Student: How does a binder grip a surface where lysines and arginines sit among a few exposed hydrophobic side chains? That is the problem at this site on DndE, a DNA sulfur modification protein from Halomonas.

The target sequence is: MLTDRKFSLTKKTEDRLKRAKQASGQSINQLANENFFLSLEKNFKVRLENLERPTMGTIKLDKSTWLGECQVVVEVALKNLYPSASPDEAAILWALHVESGI

The starting nanobody is: QVKLEESGGGLVQAGGSLRLSCAASGSTSRIYEMGWFRQAPGKEREFVADISIGNGFPYYADSVKGRFTIYRDNYKNTVYLQMNSLKPEDTAVYYCNAKTYDSPRPYWGQGTQVTVSS

In silico complex, binder last:
Amino acid sequence: MLTDRKFSLTKKTEDRLKRAKQASGQSINQLANENFFLSLEKNFKVRLENLERPTMGTIKLDKSTWLGECQVVVEVALKNLYPSASPDEAAILWALHVESGI
Amino acid sequence: QVKLEESGGGLVQAGGSLRLSCAASGSTSRIYEMGWFRQAPGKEREFVADISIGNGFPYYADSVKGRFTIYRDNYKNTVYLQMNSLKPEDTAVYYCNAKTYDSPRPYWGQGTQVTVSS
């Protein structure tokens, strides 16, 4: 399960998605969802023992705002991929998944 | 495994230009990001620029914005760093890196020396 606290994308992803928003007209959270699902399509994986914490962005939103209608699917996917991850680790893993899709 | 080979370094006078290249070989189909870091003597390695391989979105350190351009080839195995308006403080060993879908921990090249004379 993702944390109930507000969380952010990585700093780099935030900057990249702001640029993609300019080009596409899609919102930041819409772009984040698309890139998260692309990461699943690519079979992106993080090994928790190798998890390096990235520099995080400044836009902090709760999971219902980030995920919208995708919330259940995204949380199930993260639980399946990372059954031992804490809620805060899951937020970092989510951000890394979004980053890998861009 | 991925292997990275940098080229294009050298000596150039201030205000000049160089283009660095980084060719990836090995298991390259899984690379999602390539970029450049640099390290000057006595300093920590610092980020310069990177580019997403899929969408081609660049990201730059503030110190190089407007002077450096990162871009990729059509086959996404080679990235370039065009360095314009070079300054003596750009002098460093430049390292290519790559991240794969199998691990966010990057692969590193051996580095190429860039020296900018005043």
């Amino acid at each position: 399960m993702l944390t109930d606290r507000k969380f952010s994308l990585t700093k780099k992803t935030e900057d990249r998605l702001k640029r993609a928003k300019q080009a596409s007209g899609q919102s930041i959270n819409q772009l984040a969802n698309e890139n998260f699902f692309l990461s699943l399509e690519k079979n992106f994986k993080v090994r928790l023992e190798n998890l390096e914490r990235p520099t995080m962005g400044t836009i902090k939103l709760d999971k219902s705002t980030w995920l919208g209608e995708c919330q259940v699917v995204v949380e199930v996917a993260l639980k399946n991929l990372y059954p031992s991850a804490s809620p805060d680790e899951a937020a970092i893993l989510w951000a890394l998944h979004v980053e890998s899709g861009i | 495994q991925v292997k990275l080979e940098e080229s294009g370094g050298g000596l150039v006078q201030a205000g000049g230009s160089l283009r660095l290249s980084c060719a990836a070989s090995g298991s390259t189909s899984r690379i999602y990001e390539m970029g450049w870091f640099r390290q000057a003597p006595g300093k920590e390695r610092e980020f310069v620029a990177d580019i997403s391989i899929g969408n081609g979105f660049p990201y730059y350190a503030d110190s190089v914005k407007g002077r450096f351009t990162i871009y990729r080839d059509n086959y996404k195995n080679t990235v370039y760093l065009q360095m314009n308006s070079l300054k003596p403080e750009d002098t460093a060993v430049y390292y290519c890196n790559a991240k794969t879908y199998d691990s966010p921990r990057p692969y590193w090249g051996q580095g190429t020396q860039v020296t900018v004379s005043s």

Tutor: Charged groups need partners when they lose their water, while hydrophobic ones favor being covered. Every structure and outcome we discuss is computed, with no experimental check. Numbering is sequential along each chain and follows no antibody scheme. Each step modifies the incumbent, the best design so far.

Student: What does N55L do, in the binder's CDR2 loop?

Tutor: It ranks far worse. Asn55 makes a backbone-to-backbone hydrogen bond with target Ile102 and also bonds to that backbone through its side chain. Leucine has no side-chain amide, which may explain why this variant cannot be placed reliably on the target.

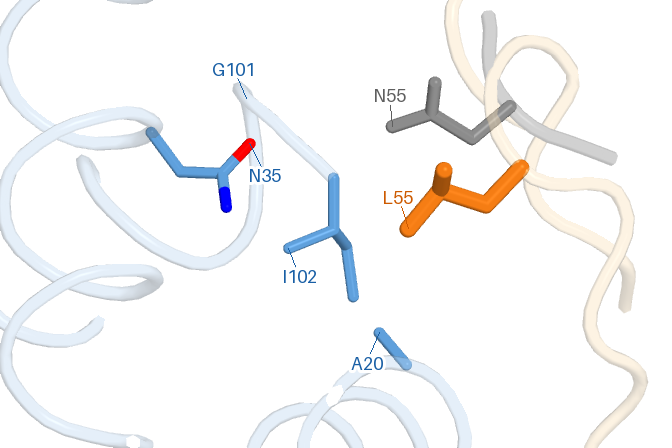
N55L near target Gly101 and Ile102, with the old side chain gray, the new one orange and target residues blue. Only one of the repeated predictions is pictured each time, with dashes for its possible hydrogen bonds; the description keeps to bonds found in a majority of the models.

Student: And I51N, in the same loop?

Tutor: The predicted effect is strongly negative, and the binding position becomes uncertain. Ile51 only grazes target Arg16, so contacts don't explain this. Perhaps the loop needs hydrophobic support here.

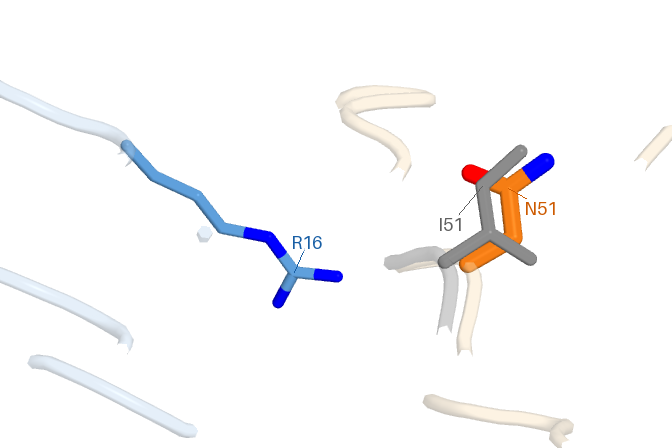
I51N beside target Arg16.

Student: What about F57M?

Tutor: It is predicted to weaken binding greatly. Binder Phe57 lies against target Arg16, Ala20 and Ile102, with its backbone hydrogen-bonded to Arg16. Methionine gives no dependable arrangement, possibly because its flexible chain fills that space poorly.

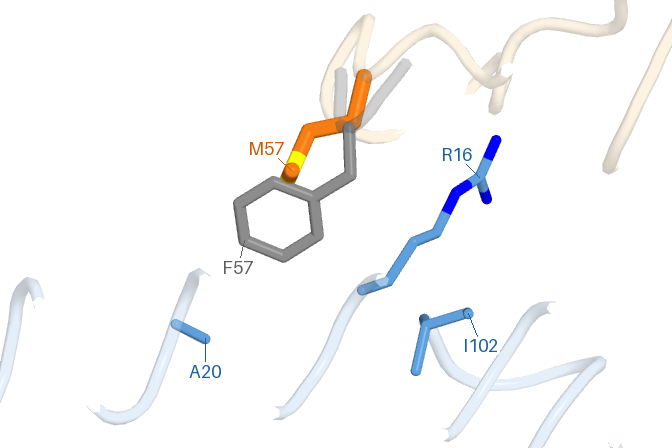
F57M among target Arg16, Ala20 and Ile102.

Student: How does S52D/N55T/Y59E fare?

Tutor: It ranks far worse, with no trustworthy placement. In the incumbent, Ser52 and Asn55 meet target Ile102, while Tyr59 covers target Lys12 and Asp15. The new acids could be uncomfortable beside a hydrophobic residue and another acid, but the three swaps cannot be judged separately.

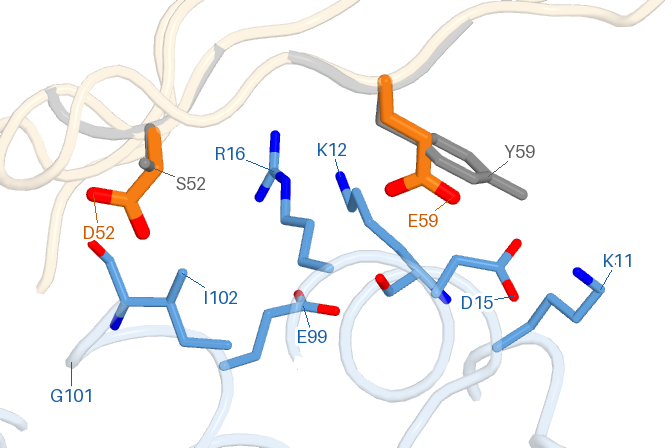
Y59E and S52D near target Lys12, Asp15 and Ile102, with the variant overlaid on the earlier pose.

Student: What happens with D50P?

Tutor: It is computed to be highly unfavorable. Binder Asp50 forms salt bridges with target Lys12 and Arg16. Proline removes the charge and constrains the backbone, and either could explain why no clear complex emerges.

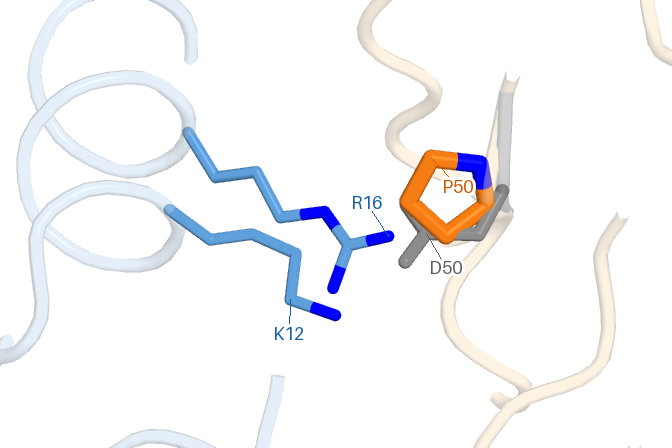
D50P near target Lys12 and Arg16, overlaid on the earlier pose.

Student: And Y32Q, in CDR1?

Tutor: That ranks far worse, so the starting design remains the incumbent. Tyr32 rests against target Phe44 and Ser100, whereas the glutamine variant has no settled position. An amide is probably a poor substitute for a broad ring beside phenylalanine.

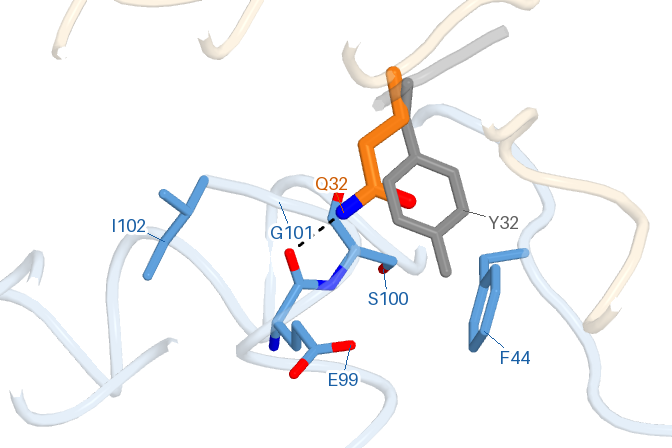
Y32Q near target Phe44 and Ser100.

Student: What does P104Q do, in CDR3?

Tutor: It ranks better and becomes the incumbent. Pro104 touched target Val46. Gln104 instead lies along target Arg47 and Asn50 and hydrogen-bonds to the Arg47 backbone. Its longer polar side chain seems to reach a partner that proline cannot.

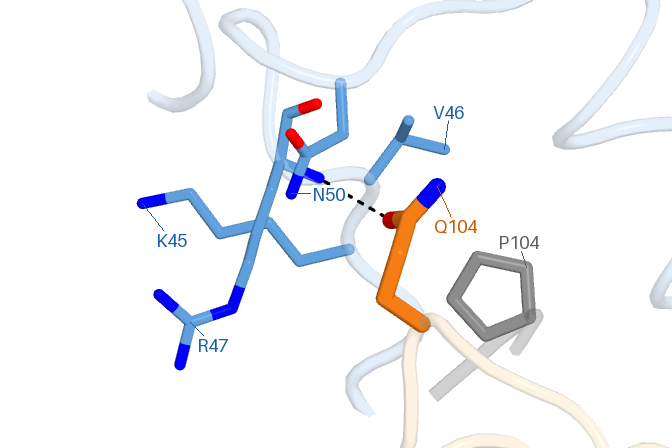
P104Q near target Val46, Arg47 and Asn50, with the old binder overlaid on the new pose.

Student: How about R30Y/K99Y/Q104I?

Tutor: The predicted effect is strongly negative, leaving no reliable pose. Replacing binder Lys99 removes a positive charge near target Lys12, which might help. However, the step also removes the Arg30 and Gln104 side chains, which bond to the target backbone at Lys42 and Arg47 respectively. Those losses may outweigh any relief.

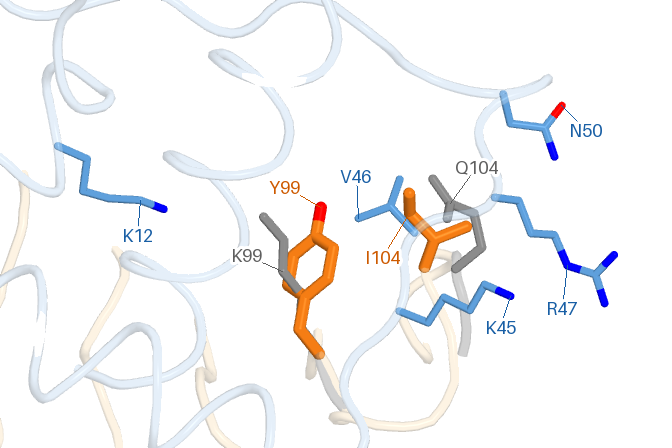
Q104I and K99Y near target Arg47 and Lys12, overlaid on the earlier pose.

Student: And G54R/N55Y/Q104P?

Tutor: It ranks worse. Arg54 reaches target Leu38, and binder Tyr101 gains a hydrogen bond to the backbone of target Ser100. But Tyr55 and Pro104 merely lean on target Ile102 and Arg47, where their predecessors made hydrogen bonds. The lost bonds plausibly cost more than the new contacts return.

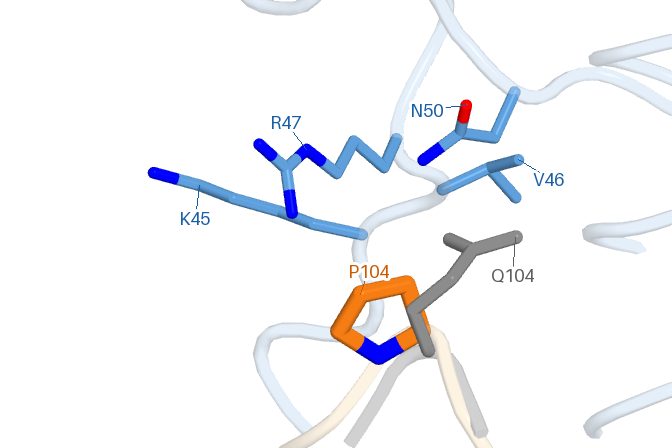
Q104P near target Val46, Arg47 and Asn50.

Student: What comes of G54R/F57Y/R105D?

Tutor: It is predicted to strengthen binding, and all three swaps carry forward. Gly54 hardly met target Ile102, whereas Arg54 lies against target Leu38 and hydrogen-bonds to Asn35 and the Gly101 backbone. Arginine suits such a spot, having a hydrocarbon stem and a polar tip. Tyr57 keeps phenylalanine's contacts, and Asp105 just brushes target Asn50. Arg54 looks the likeliest contributor, though this step doesn't isolate it.

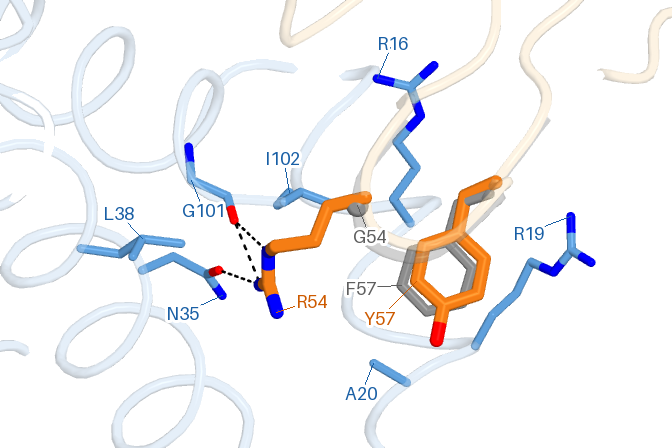
F57Y and G54R among target Arg16, Ala20, Asn35, Leu38 and Gly101.

Student: What about T28V/N55L/D105Y?

Tutor: This ranks better and is the new incumbent. Neither Val28 nor Tyr105 holds a steady target contact. Asn55 by now only grazed target Ile102, while Leu55 nestles against it and restores the backbone-to-backbone bond. The same swap was very costly in the starting design, so context matters. Perhaps Arg54 now anchors the loop, freeing its neighbor for hydrophobic packing, though the other two swaps may contribute.

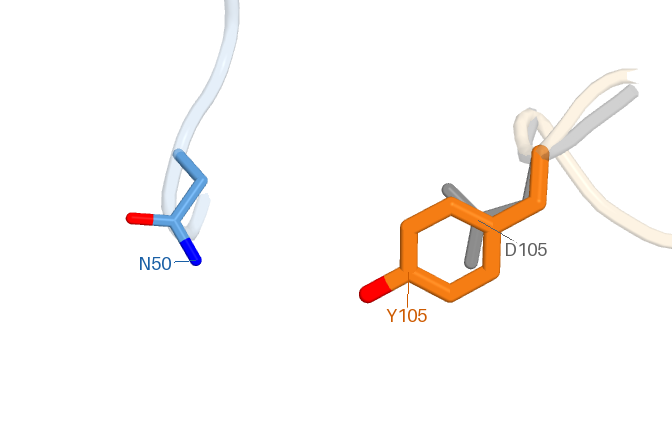
D105Y near target Asn50.

Student: How does R30L/Y32R/Q104E compare?

Tutor: It is computed to be very unfavorable. Glu104 gains a salt bridge with target Arg47 and a hydrogen bond to Asn50. But Leu30 loses the bond to target Lys42, and Arg32 keeps target Ser100 while losing Phe44. CDR2 loosens too, giving up backbone bonds to target Ile102 and Arg19. One attractive charge pair apparently cannot repay such widespread losses.

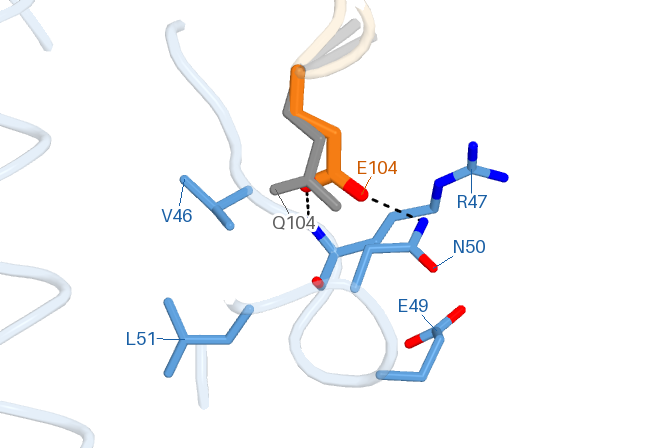
Q104E near target Arg47 and Asn50.

Student: And S103N/Q104P/P106A?

Tutor: It ranks about the same, so the incumbent stays. Pro104 trades glutamine's contacts with target Val46 and Arg47 for packing against Phe44, which may compensate. Asn103 scarcely reaches target Arg47, and binder position 106 has no steady contact either way.

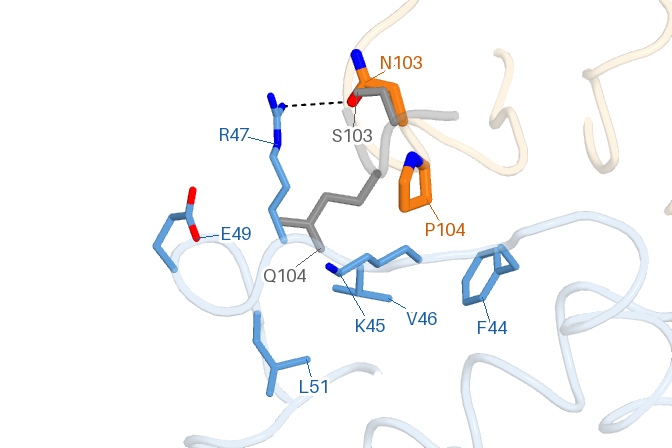
Q104P and S103N near target Phe44, Val46 and Arg47.

Student: What does R54I do?

Tutor: It is predicted to weaken binding sharply. The contacts with target Asn35, Leu38 and Gly101 vanish, leaving Ile54 just skimming Ile102, and binder Gln104 also slips off target Val46. This single swap shows that Arg54 matters in this design, probably for its reach and hydrogen bonding.

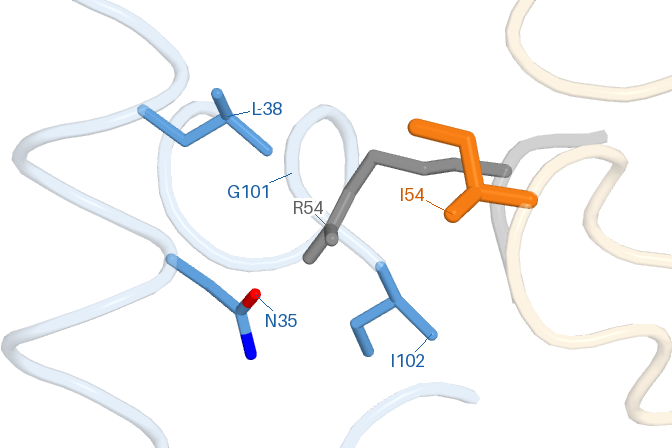
R54I near target Asn35, Leu38, Gly101 and Ile102.

Student: What about L55F/Y57F/Y59D?

Tutor: The predicted effect is negative. Asp59 forms salt bridges with target Arg16 and Arg19, but gives up tyrosine's packing against Lys12 and Asp15. Both phenylalanines still touch the target, yet the backbone hydrogen bonds at their positions disappear, and binder Tyr32 leaves target Phe44. Again, added charge pairing seems to come at the expense of fit.

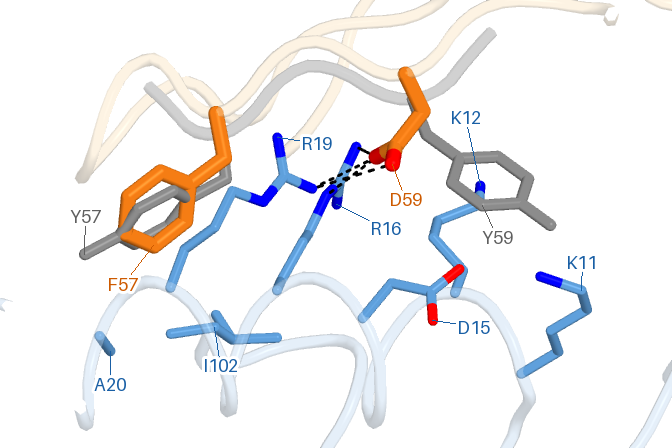
Y57F and Y59D near target Lys12, Asp15, Arg16 and Arg19.

Student: And S52Y/Y59E/Y101M?

Tutor: It ranks far worse, and the complex is too uncertain to read contacts from. The step removes the Tyr101 ring from target Lys42, Phe44 and Ser100, and the Tyr59 ring from Lys12 and Asp15. Tyr52 may also crowd target Ile102. Any of these could be responsible.

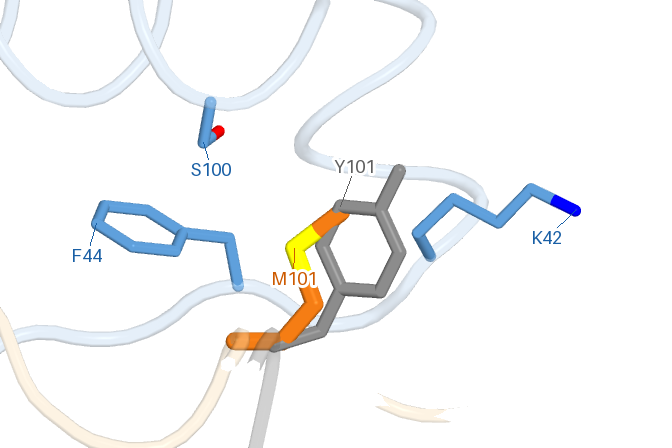
Y101M near target Lys42, Phe44 and Ser100.

Student: How does S52G/Y57L/Q104P turn out?

Tutor: The predicted effect is roughly neutral, and the incumbent stands. Gly52 has only glancing contacts, Leu57 keeps target Arg16 and Ala20 along with its backbone bond, and Pro104 touches target Arg47 without bonding to it. Binder Leu55 and Pro58 lose their backbone bonds, while Tyr105 gains a hydrogen bond to target Asn50. The contacts don't fully explain why this costs so little.

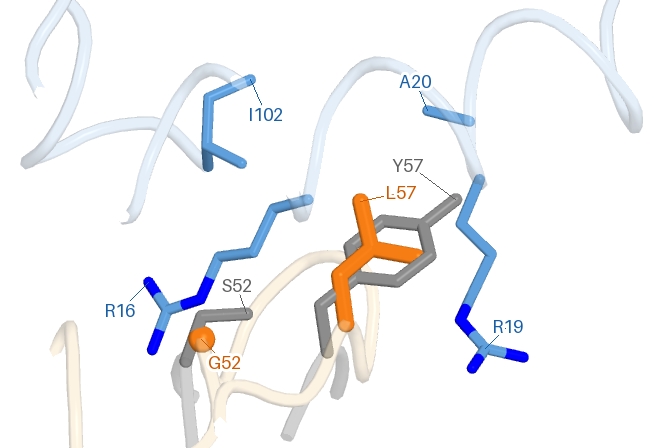
Y57L and S52G near target Arg16, Ala20 and Ile102.

Student: What happens with Y32M/S52I/Y101D?

Tutor: It is computed to be strongly unfavorable, with no credible placement. Both binder rings that meet target Phe44 are removed, one in favor of a charge, and a bulkier residue replaces serine beside target Ile102. Lost aromatic packing and crowding are both plausible causes.

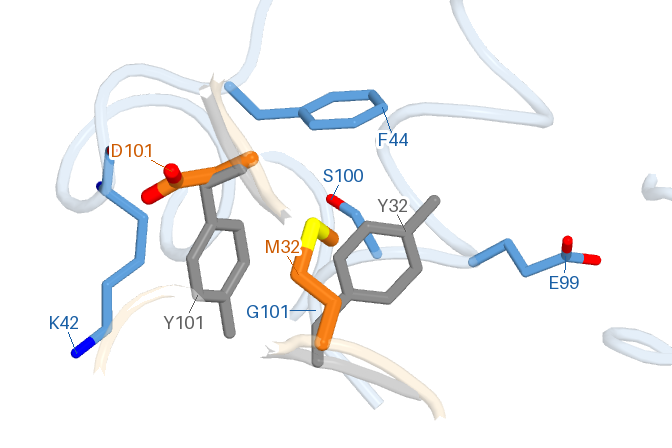
Y32M and Y101D near target Phe44, Glu99 and Ser100, overlaid on the earlier pose.

Student: Which design is best overall?

Tutor: The one carrying T28V/G54R/N55L/F57Y/P104Q/R105Y relative to the start. It ranks far better than the starting nanobody, and its interface is predicted with confidence.

Its sequence is: QVKLEESGGGLVQAGGSLRLSCAASGSVSRIYEMGWFRQAPGKEREFVADISIRLGYPYYADSVKGRFTIYRDNYKNTVYLQMNSLKPEDTAVYYCNAKTYDSQYPYWGQGTQVTVSS

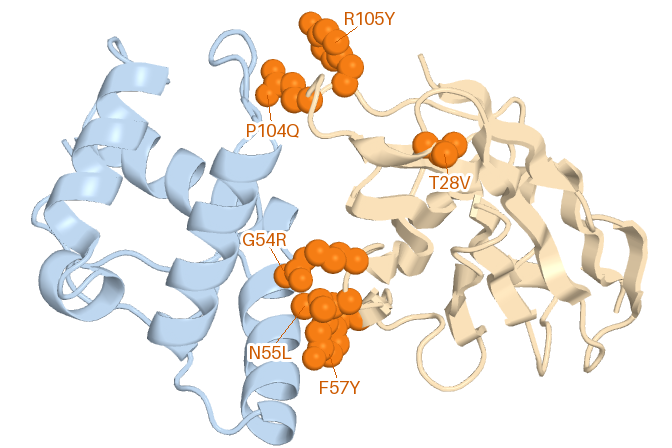
The whole final complex, with the target pale blue, the binder pale orange and side chains that differ from the start as orange spheres.

Student: So what does this target want from a binder?

Tutor: The predictions favor acids at binder positions 33 and 50, paired with target Lys12 and Arg16, and tyrosines at 32 and 101 against target Phe44 and Ser100. Binder Tyr59 covers target Lys12 and Asp15. Among these, only positions 32 and 50 have support from single swaps.

They also favor long polar side chains that reach the target's backbone. Arg54 is the clearest case, and Arg30 makes a similar contact. Gln104 helps on its own, although proline is tolerated there in some combinations.

Around target Ile102 and Ala20, the favored binder has a small residue at 52, leucine at 55 in a design that already has Arg54, and an aromatic ring at 57, where leucine is tolerated in one combination.

The predictions argue against proline at 50, asparagine at 51, isoleucine at 54, methionine at 57 and glutamine at 32. Less certainly, they disfavor bulk at 52 and trading interface tyrosines for acids. Despite the site's many positive charges, designs that gain salt bridges while losing packing and backbone hydrogen bonds rank worse.